# Substitutions in a nanobody directed at S-adenosylmethionine tRNA ribosyltransferase

A surface that mixes small nonpolar side chains with charged ones poses a chemical problem: a binder must cover the former while leaving the latter paired or hydrated. The site studied here, on S-adenosylmethionine tRNA ribosyltransferase from the Bacteroidota/Chlorobiota group, set valines and prolines among lysines, arginines and aspartates. All structures and binding outcomes were computed predictions, and none was measured experimentally.

Target sequence: MDISSTILSTAAKRGPDKSTCPSEIARMLFPNDWRKHMKAVLDTAIELHRQGKVVITQKGIPVDVDHIKGPVRIKIRE

Starting nanobody sequence: QVQLVESGGGLVQAGGSLRLSCAASGYTLSNKDVGWFRQAPGKEREGVAAMLWPGDLTLYADSVKGRFTISRDKGKNTVYLQMDSLKPEDTATYYCAAWKLGKLSSSRAQWGQGTQVTVSS

Structure prediction before any mutation:
Amino acid sequence: MDISSTILSTAAKRGPDKSTCPSEIARMLFPNDWRKHMKAVLDTAIELHRQGKVVITQKGIPVDVDHIKGPVRIKIRE
Amino acid sequence: QVQLVESGGGLVQAGGSLRLSCAASGYTLSNKDVGWFRQAPGKEREGVAAMLWPGDLTLYADSVKGRFTISRDKGKNTVYLQMDSLKPEDTATYYCAAWKLGKLSSSRAQWGQGTQVTVSS
């Protein structure tokens, strides 16, 4: 079970014009208890963002990852 | 010293246009993500538009899509925000920001001092 690879492959399938989200990734990988894995998925997305591989957005705009409040989207970076 | 300086704000009637500029010194914008953020009194700062490096993918808040256009001039080390069809709700202090990949945060991004935009009805 590799959270990072699942985020990247799902975001890449969507392309730069669409997005995925942490709950979609968590449900794919941990269908029986996905809620308890939400933090791990978000933390992995933040690390991929820091590596420049994805962008995390809220309301369409890149978000300050140190102050995330509420749901986010994950997009492949071009 | 790194400095981002916004200009082009002012008072304008609803339906009018303004063009904001953000010039950088001591910091090269051409290989950075750039964006415009705004804050009205009593509200939290919100994102308005961003342009991501590389490839110059543009992103807009829903409230400004179709009215605002972000652009950059790499030769002048400057980012612009063209604001058309302005509404009173667009009244805010506008900040430009620039950040390296993975560094969008209040403490790690480079921020301008802000320029006031006031849209009268």
């Amino acid at each position: 079970m590799d959270i990072s690879s699942t985020i990247l492959s799902t975001a890449a399938k969507r392309g730069p014009d669409k997005s995925t989200c942490p709950s979609e990734i968590a449900r794919m990988l941990f269908p029986n208890d996905w809620r308890k894995h939400m933090k791990a998925v978000l933390d992995t997305a933040i690390e991929l963002h820091r590596q420049g591989k994805v962008v995390i957005t809220q309301k369409g705009i890149p978000v300050d990852v140190d102050h995330i409040k509420g749901p986010v989207r994950i997009k492949i970076r071009e | 010293q790194v400095q981002l300086v916004e200009s082009g704000g002012g008072l304008v009637q609803a339906g009018g246009s303004l063009r904001l500029s953000c010039a950088a010194s001591g910091y090269t914008l051409s290989n950075k993500d750039v964006g415009w953020f705004r804050q009205a009194p009593g509200k939290e700062r919100e994102g308005v538009a961003a342009m991501l490096w590389p490839g110059d993918l543009t992103l807009y808040a829903d409230s400004v899509k179709g009215r605002f256009t972000i652009s950059r001039d790499k030769g002048k080390n400057t980012v612009y925000l063209q604001m058309d069809s302005l509404k009173p709700e667009d009244t805010a202090t506008y900040y430009c920001a620039a950040w390296k990949l993975g560094k969008l945060s209040s403490s790690r991004a480079q921020w301008g001092q802000g320029t006031q935009v006031t849209v009268s009805s």

Numbering is sequential along each chain and follows no antibody scheme. In the starting model, binder Ala50, Leu59, Trp99 and Leu104 surrounded Pro62 in a target loop, while binder Asp33 and Glu44 formed salt bridges with target Arg77 and Lys69, respectively. Each variant was made from, and compared with, the running best, initially this nanobody. All substitutions were in the binder.

## L52D and L59H

In CDR2, Leu52 lay against Val55 on a target strand, and Leu59 against target Pro62. Replacing them with aspartate and histidine was predicted to be very harmful. No reliable complex was obtained. Polar groups probably suited these nonpolar partners poorly, although the two effects could not be separated.

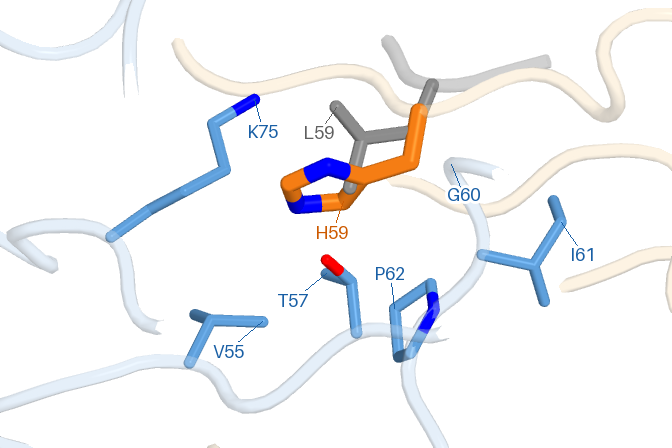
L59H near target Val55, Pro62 and Lys75, with the old side chain in gray, the new one in orange and target residues in blue. These views use one predicted model apiece and draw its polar contacts as dashes; some don't hold up in repeat predictions, and the text doesn't count them.

## W53S and L101A

Trp53 in CDR2 made a backbone hydrogen bond to target Arg77, and Leu101 in CDR3 rested on target Gly52. With serine and alanine in their places, the variant was expected to be a weaker binder. Ser53 kept the hydrogen bond, but Ala101 only grazed Arg77, and binder Trp99 left target Pro62. Reduced packing may have been responsible.

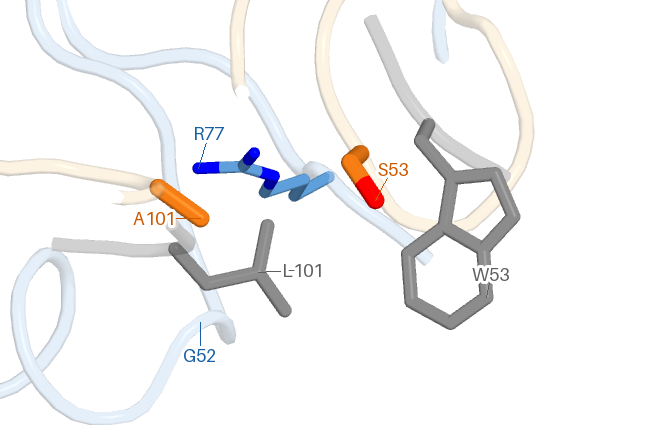
L101A and W53S with target Gly52 and Arg77.

## W99Y and L104N

Two CDR3 residues were exchanged: Trp99, which contacted target Pro62, and Leu104, which covered target Pro62 and Val63. A much weaker binder was expected, and it could not be placed with confidence. A smaller ring and a polar amide may together have offered the target loop too little hydrophobic surface.

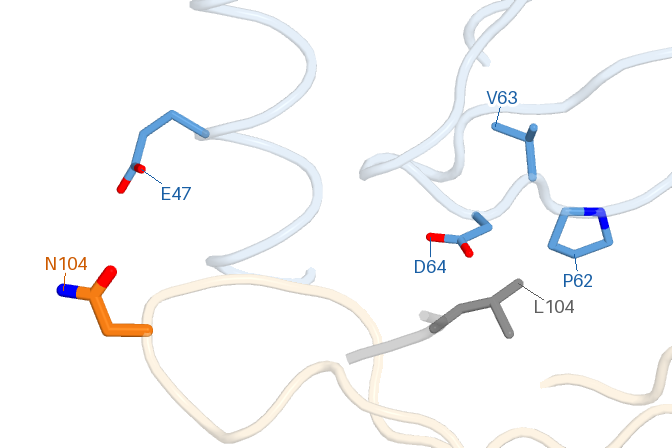
L104N, overlaid on the earlier design's pose, with target Pro62, Val63 and Asp64.

## W53S and S107R

Trp53, bonded through its backbone to target Arg77, again became serine, while Ser107 in CDR3, which had no stable partner, became arginine. The pair was predicted to be helpful, and the variant became the running best.

The backbone bond survived, needing no particular side chain, and Arg107 made no lasting contact. Binder Leu52, Leu57 and Leu59 gained packing against target Arg77, Pro16 and Lys75, respectively. Removing the bulky indole may have let CDR2 settle closer, but neither substitution was tested alone.

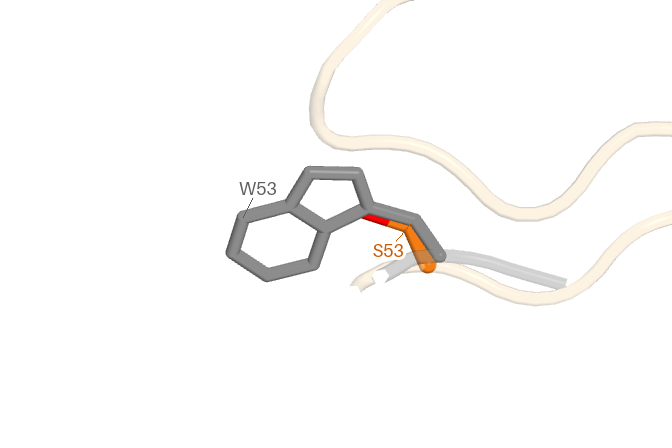
W53S, with no target residue near enough to be drawn.

## L104H

Histidine replaced Leu104, which lay across target Pro62 and Val63. This single substitution was predicted to be very harmful. His104 retained Pro62 but lost Val63, suggesting that a flat, polar imidazole could not reproduce the aliphatic fit of leucine.

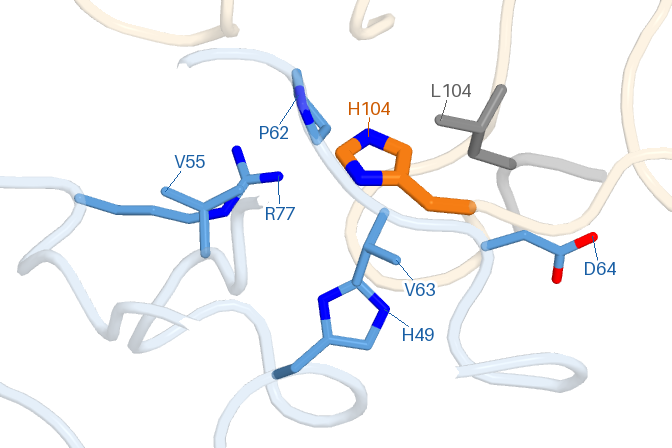
L104H with target His49, Pro62, Val63 and Asp64.

## L59I and L104T

Leu59 touched target Pro62 and Lys75, and Leu104 touched target Pro62 and Val63. The variant carrying isoleucine and threonine was expected to be a far weaker binder. Its position on the target was uncertain. Both new residues branch close to the backbone, which may have spoiled packing that depended on leucine's shape.

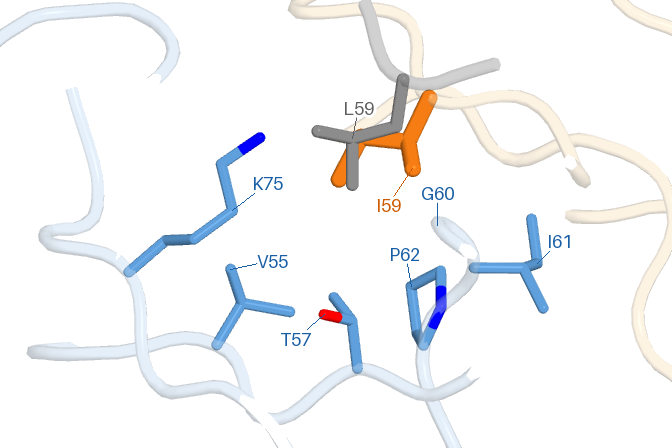
L59I with target Thr57, Pro62 and Lys75.

## L59Y and G102Q

Tyrosine replaced Leu59 beside target Pro62 and Lys75, and glutamine replaced CDR3 Gly102, which brushed His49 and Arg50 on a target helix. The combination was predicted to be harmful. Tyr59 kept Pro62 but traded Lys75 for target Val55, Gln102 found no steady partner, and binder Leu57 lost target Pro16. The larger ring may have displaced CDR2, or losing glycine may have constrained CDR3.

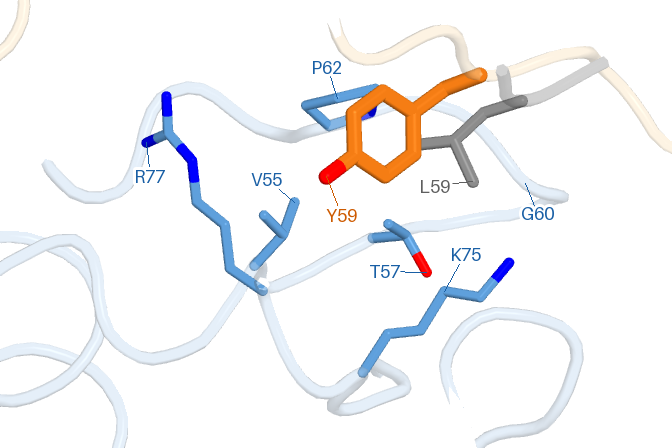
L59Y with target Val55, Pro62 and Lys75.

## A50L and L104D

Ala50 in CDR2, which contacted target Pro62, was enlarged to leucine, and Leu104, over target Pro62 and Val63, became aspartate. The result was expected to be a much weaker binder, and no dependable binding mode emerged. Crowding at the proline and the cost of burying a carboxylate were both plausible causes.

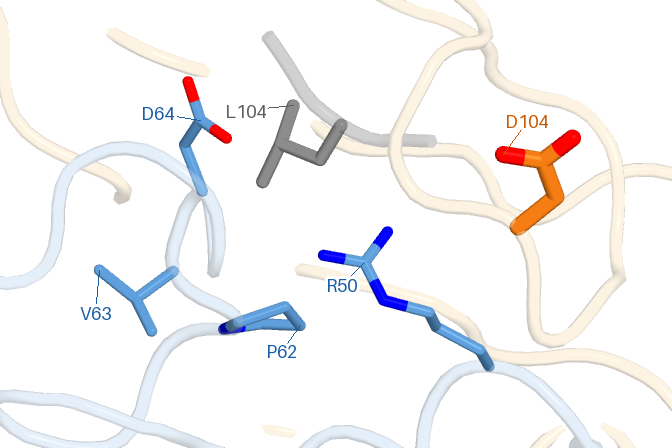
L104D, overlaid on the earlier design's pose, with target Arg50, Pro62, Val63 and Asp64.

## L101E and G102N

In the running best, Leu101 leaned on target Arg77, and Gly102 lightly touched target His49 and Arg50. Introducing glutamate and asparagine was predicted to be harmful.

Glu101 made no persistent contact, despite a charge complementary to Arg77, which Asn102 only skimmed. Binder Leu104 lost target Val63, while binder Leu59 gained target Val55 and binder Asp62 gained packing and a backbone hydrogen bond with target Lys59. These gains apparently did not offset the losses in CDR3.

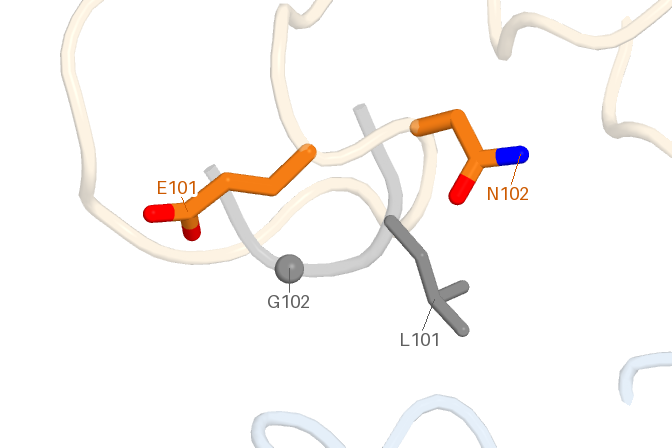
L101E and G102N, with the old binder overlaid on the new pose and no target residue near enough to be drawn.

## L52H and L104T

Leu52, spanning target Val55 and Arg77, became histidine, and Leu104, on target Pro62 and Val63, became threonine. Together these were predicted to be highly harmful. The complex was too uncertain for contacts to be assigned, but added polarity at two packing positions was a likely cause.

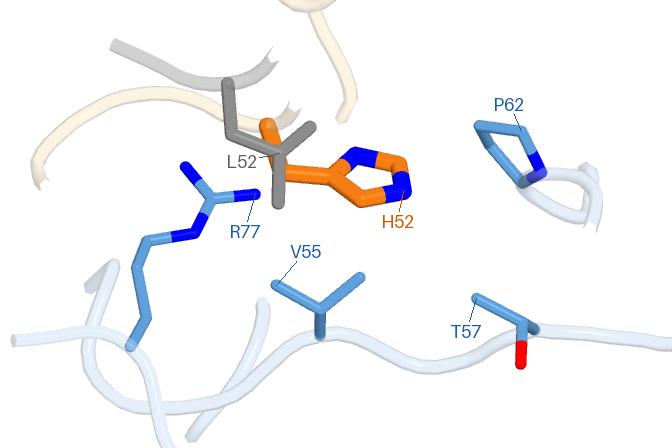
L52H with target Val55, Pro62 and Arg77.

## L57F

Leu57 in CDR2 sat against Pro16 in a target loop. With phenylalanine there, the nanobody was expected to be a weaker binder. Phe57 still met Pro16, so the contacts did not explain the difference.

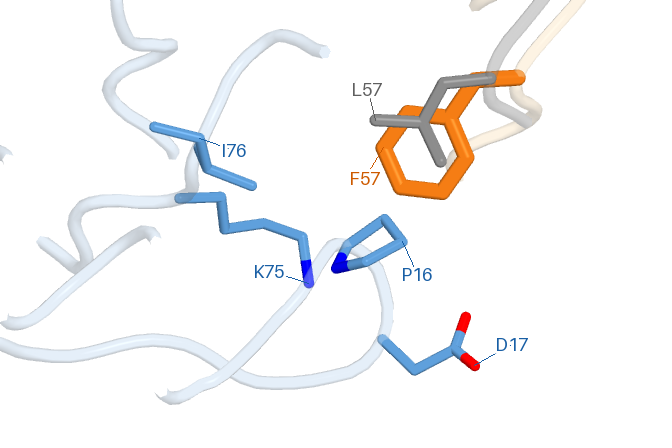
L57F with target Pro16, Asp17 and Lys75.

## L101K

Lysine replaced Leu101, which rested against target Arg77. This variant was expected to be a stronger binder and became the running best. Lys101 contacted both Arg77 and target Gly52, although it brought a positive charge near the arginine. Its long methylene chain may have supplied the packing while the amine stayed hydrated, a reach that the shorter alanine and glutamate lacked.

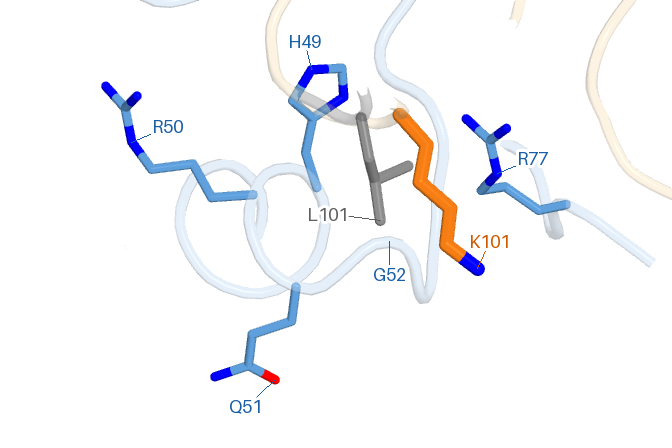
L101K with target Arg50, Gly52 and Arg77.

## L57Y and S105T

Leu57, on target Pro16, became tyrosine, and CDR3 Ser105, in marginal contact with target Asp64, became threonine. The pair was predicted to be very harmful. Tyr57 exchanged Pro16 packing for a hydrogen bond to target Asp17, Thr105 met target Asp66, and binder Leu52 lost target Arg77. As with phenylalanine, a ring at position 57 may have fitted poorly, though threonine could also have contributed.

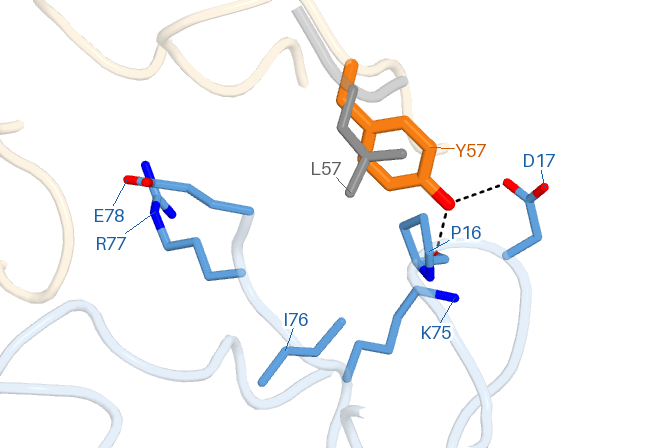
L57Y with target Pro16, Asp17 and Arg77.

## S106R and A109Y

In CDR3, Ser106 only grazed target Asp64, and Ala109 had no regular partner. With arginine and tyrosine at these positions, the variant was expected to be a much stronger binder, and both substitutions were carried forward.

Arg106 hydrogen-bonded to the backbone of target Pro62, lay along Asp64 and made a backbone hydrogen bond to it. Tyr109 merely brushed target Val63. Binder Trp99 released Pro62, and binder Leu104 shifted from Pro62 and Val63 to Ile46, His49 and Arg50 on the target helix. Arginine may have secured the target loop while leucine engaged the helix, but its effect was not isolated from that of tyrosine.

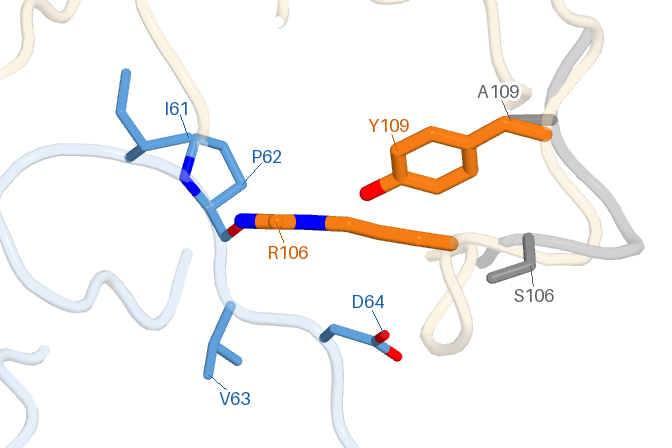
S106R and A109Y with target Ile61, Pro62, Val63 and Asp64.

## L59Q and S105K

Leu59 contacted target Pro62 and Lys75, and Ser105 now formed a hydrogen bond with target Asp66. Changing them to glutamine and lysine was predicted to be severely harmful. Gln59 made only glancing contacts, and Lys105 lay against target Val65 and Asp66 without the hydrogen bond. Binder Leu52 and Leu104 lost target Arg77 and Ile46, respectively, suggesting a loosening of both binder loops.

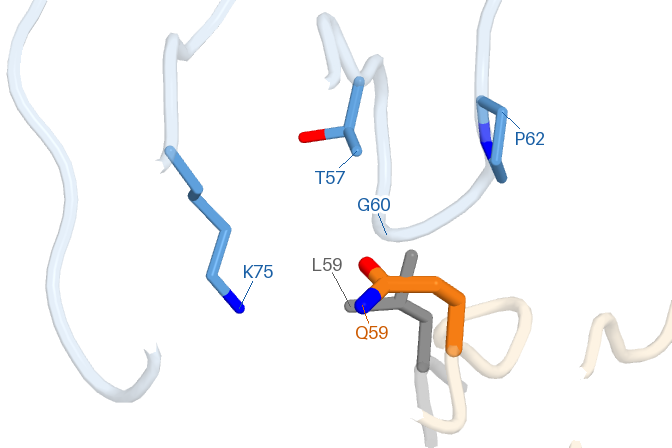
L59Q with target Thr57, Gly60, Pro62 and Lys75.

## L104I and R106K

Leu104 nestled against target Ile46, His49, Arg50 and Val65, sharing a backbone hydrogen bond with Val65, while Arg106 bonded to target Pro62 and Asp64. Substituting isoleucine and lysine was expected to give a far weaker binder.

Ile104 kept Arg50 and Val65 but lost Ile46 and His49, and Lys106 touched Asp64 without arginine's hydrogen bonds. Binder Asp62 gained contact with target Lys59. Preserving hydrophobicity and charge was apparently insufficient when side-chain shape changed.

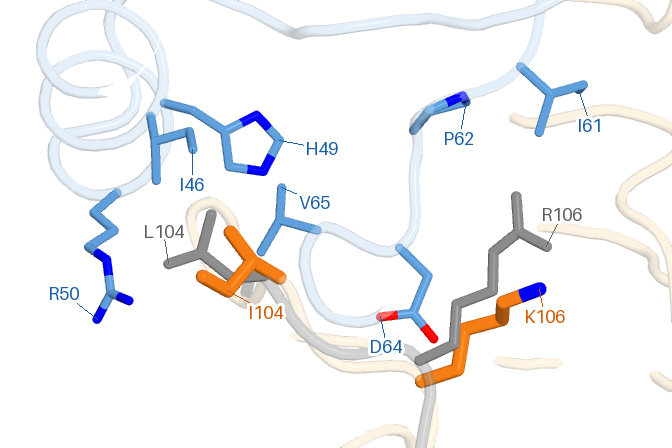
L104I and R106K with target Ile46, His49, Arg50, Pro62, Asp64 and Val65.

## L59R

Arginine replaced Leu59, which lay against target Pro62 and Lys75. The substitution was predicted to be very harmful, leaving no trustworthy model of the complex. As with the other replacements here, loss of leucine's nonpolar fit was a plausible cause, perhaps compounded by repulsion from Lys75.

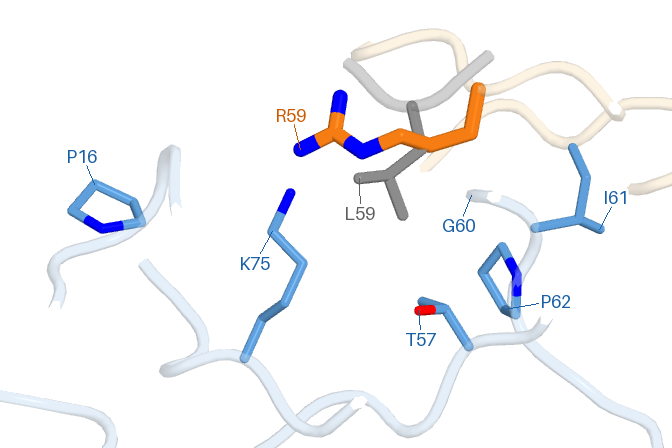
L59R with target Pro16, Pro62 and Lys75.

## S53W and K101L

Two starting residues were restored, replacing Ser53, with its backbone bond to target Arg77, and Lys101, which touched target Gly52 and the like-charged Arg77. A much weaker binder was expected, and its placement was unreliable. This agreed with the earlier gains involving serine and lysine, and suggested that any relief of charge repulsion was outweighed by poorer fit.

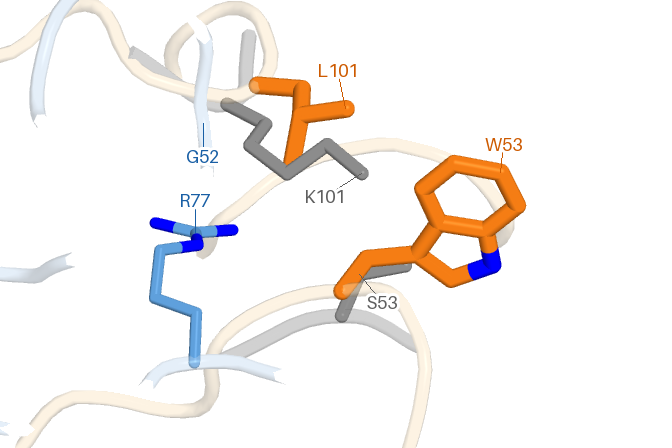
S53W and K101L with target Gly52 and Arg77.

## L57A and L104F

Leu57, on target Pro16, was shortened to alanine, and Leu104, against the target helix and Val65, was enlarged to phenylalanine. These substitutions were predicted to be highly harmful. Ala57 had no stable contact, and Phe104 retained only target His49, also losing the backbone bond to Val65. Alanine was probably too short, and phenylalanine may have been too bulky.

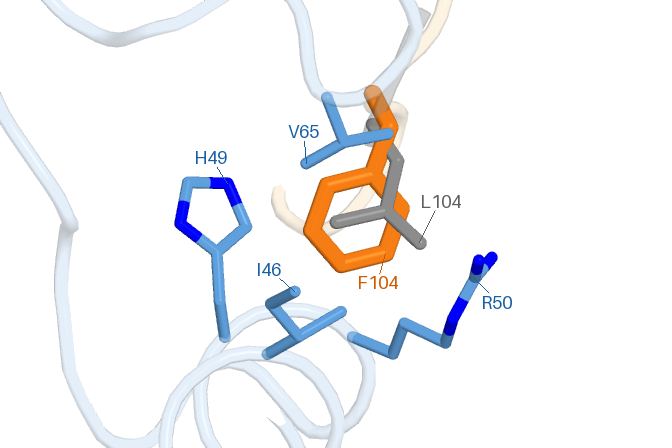
L104F with target Ile46, His49, Arg50 and Val65.

## The design carrying W53S, L101K, S106R, S107R and A109Y

The best design overall combined these five substitutions and was expected to be a much stronger binder than the starting nanobody. Its confidently modelled interface retained the original salt bridges and included another between binder Arg107 and target Asp66.

Final nanobody sequence: QVQLVESGGGLVQAGGSLRLSCAASGYTLSNKDVGWFRQAPGKEREGVAAMLSPGDLTLYADSVKGRFTISRDKGKNTVYLQMDSLKPEDTATYYCAAWKKGKLSRRRYQWGQGTQVTVSS

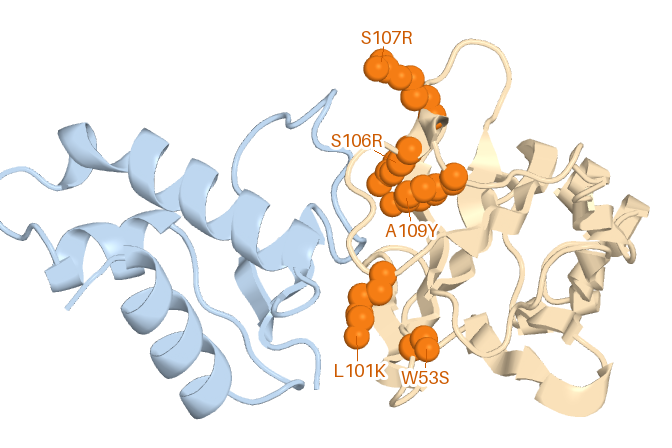
The whole final complex, with the target in pale blue, the binder in pale orange and side chains that differ from the start as orange spheres.

## What the predictions favored

The predictions favored aliphatic packing: binder Leu52 on target Val55 and Arg77, Leu57 on target Pro16, Ala50 and Leu59 on target Pro62, and Leu104 against the target helix and Val65. Single substitutions supported leucine at 57, 59 and 104, whereas the evidence at 50 and 52 came only from paired changes.

Around this core, the preferred binder had a small serine at 53 and a long, flexible lysine at 101. Its Ser105, Arg106 and Arg107 offered hydrogen bonds and positive charge to the target loop bearing Asp64 and Asp66. Binder Asp33 and Glu44 paired with target Arg77 and Lys69, but were never varied.

The predictions argued against polar, charged or aromatic replacements for the interface leucines, and against shorter or acidic residues at binder position 101. Even variants containing leucine-to-isoleucine or arginine-to-lysine exchanges fared poorly, so this target appeared to select for side-chain shape as well as chemical class.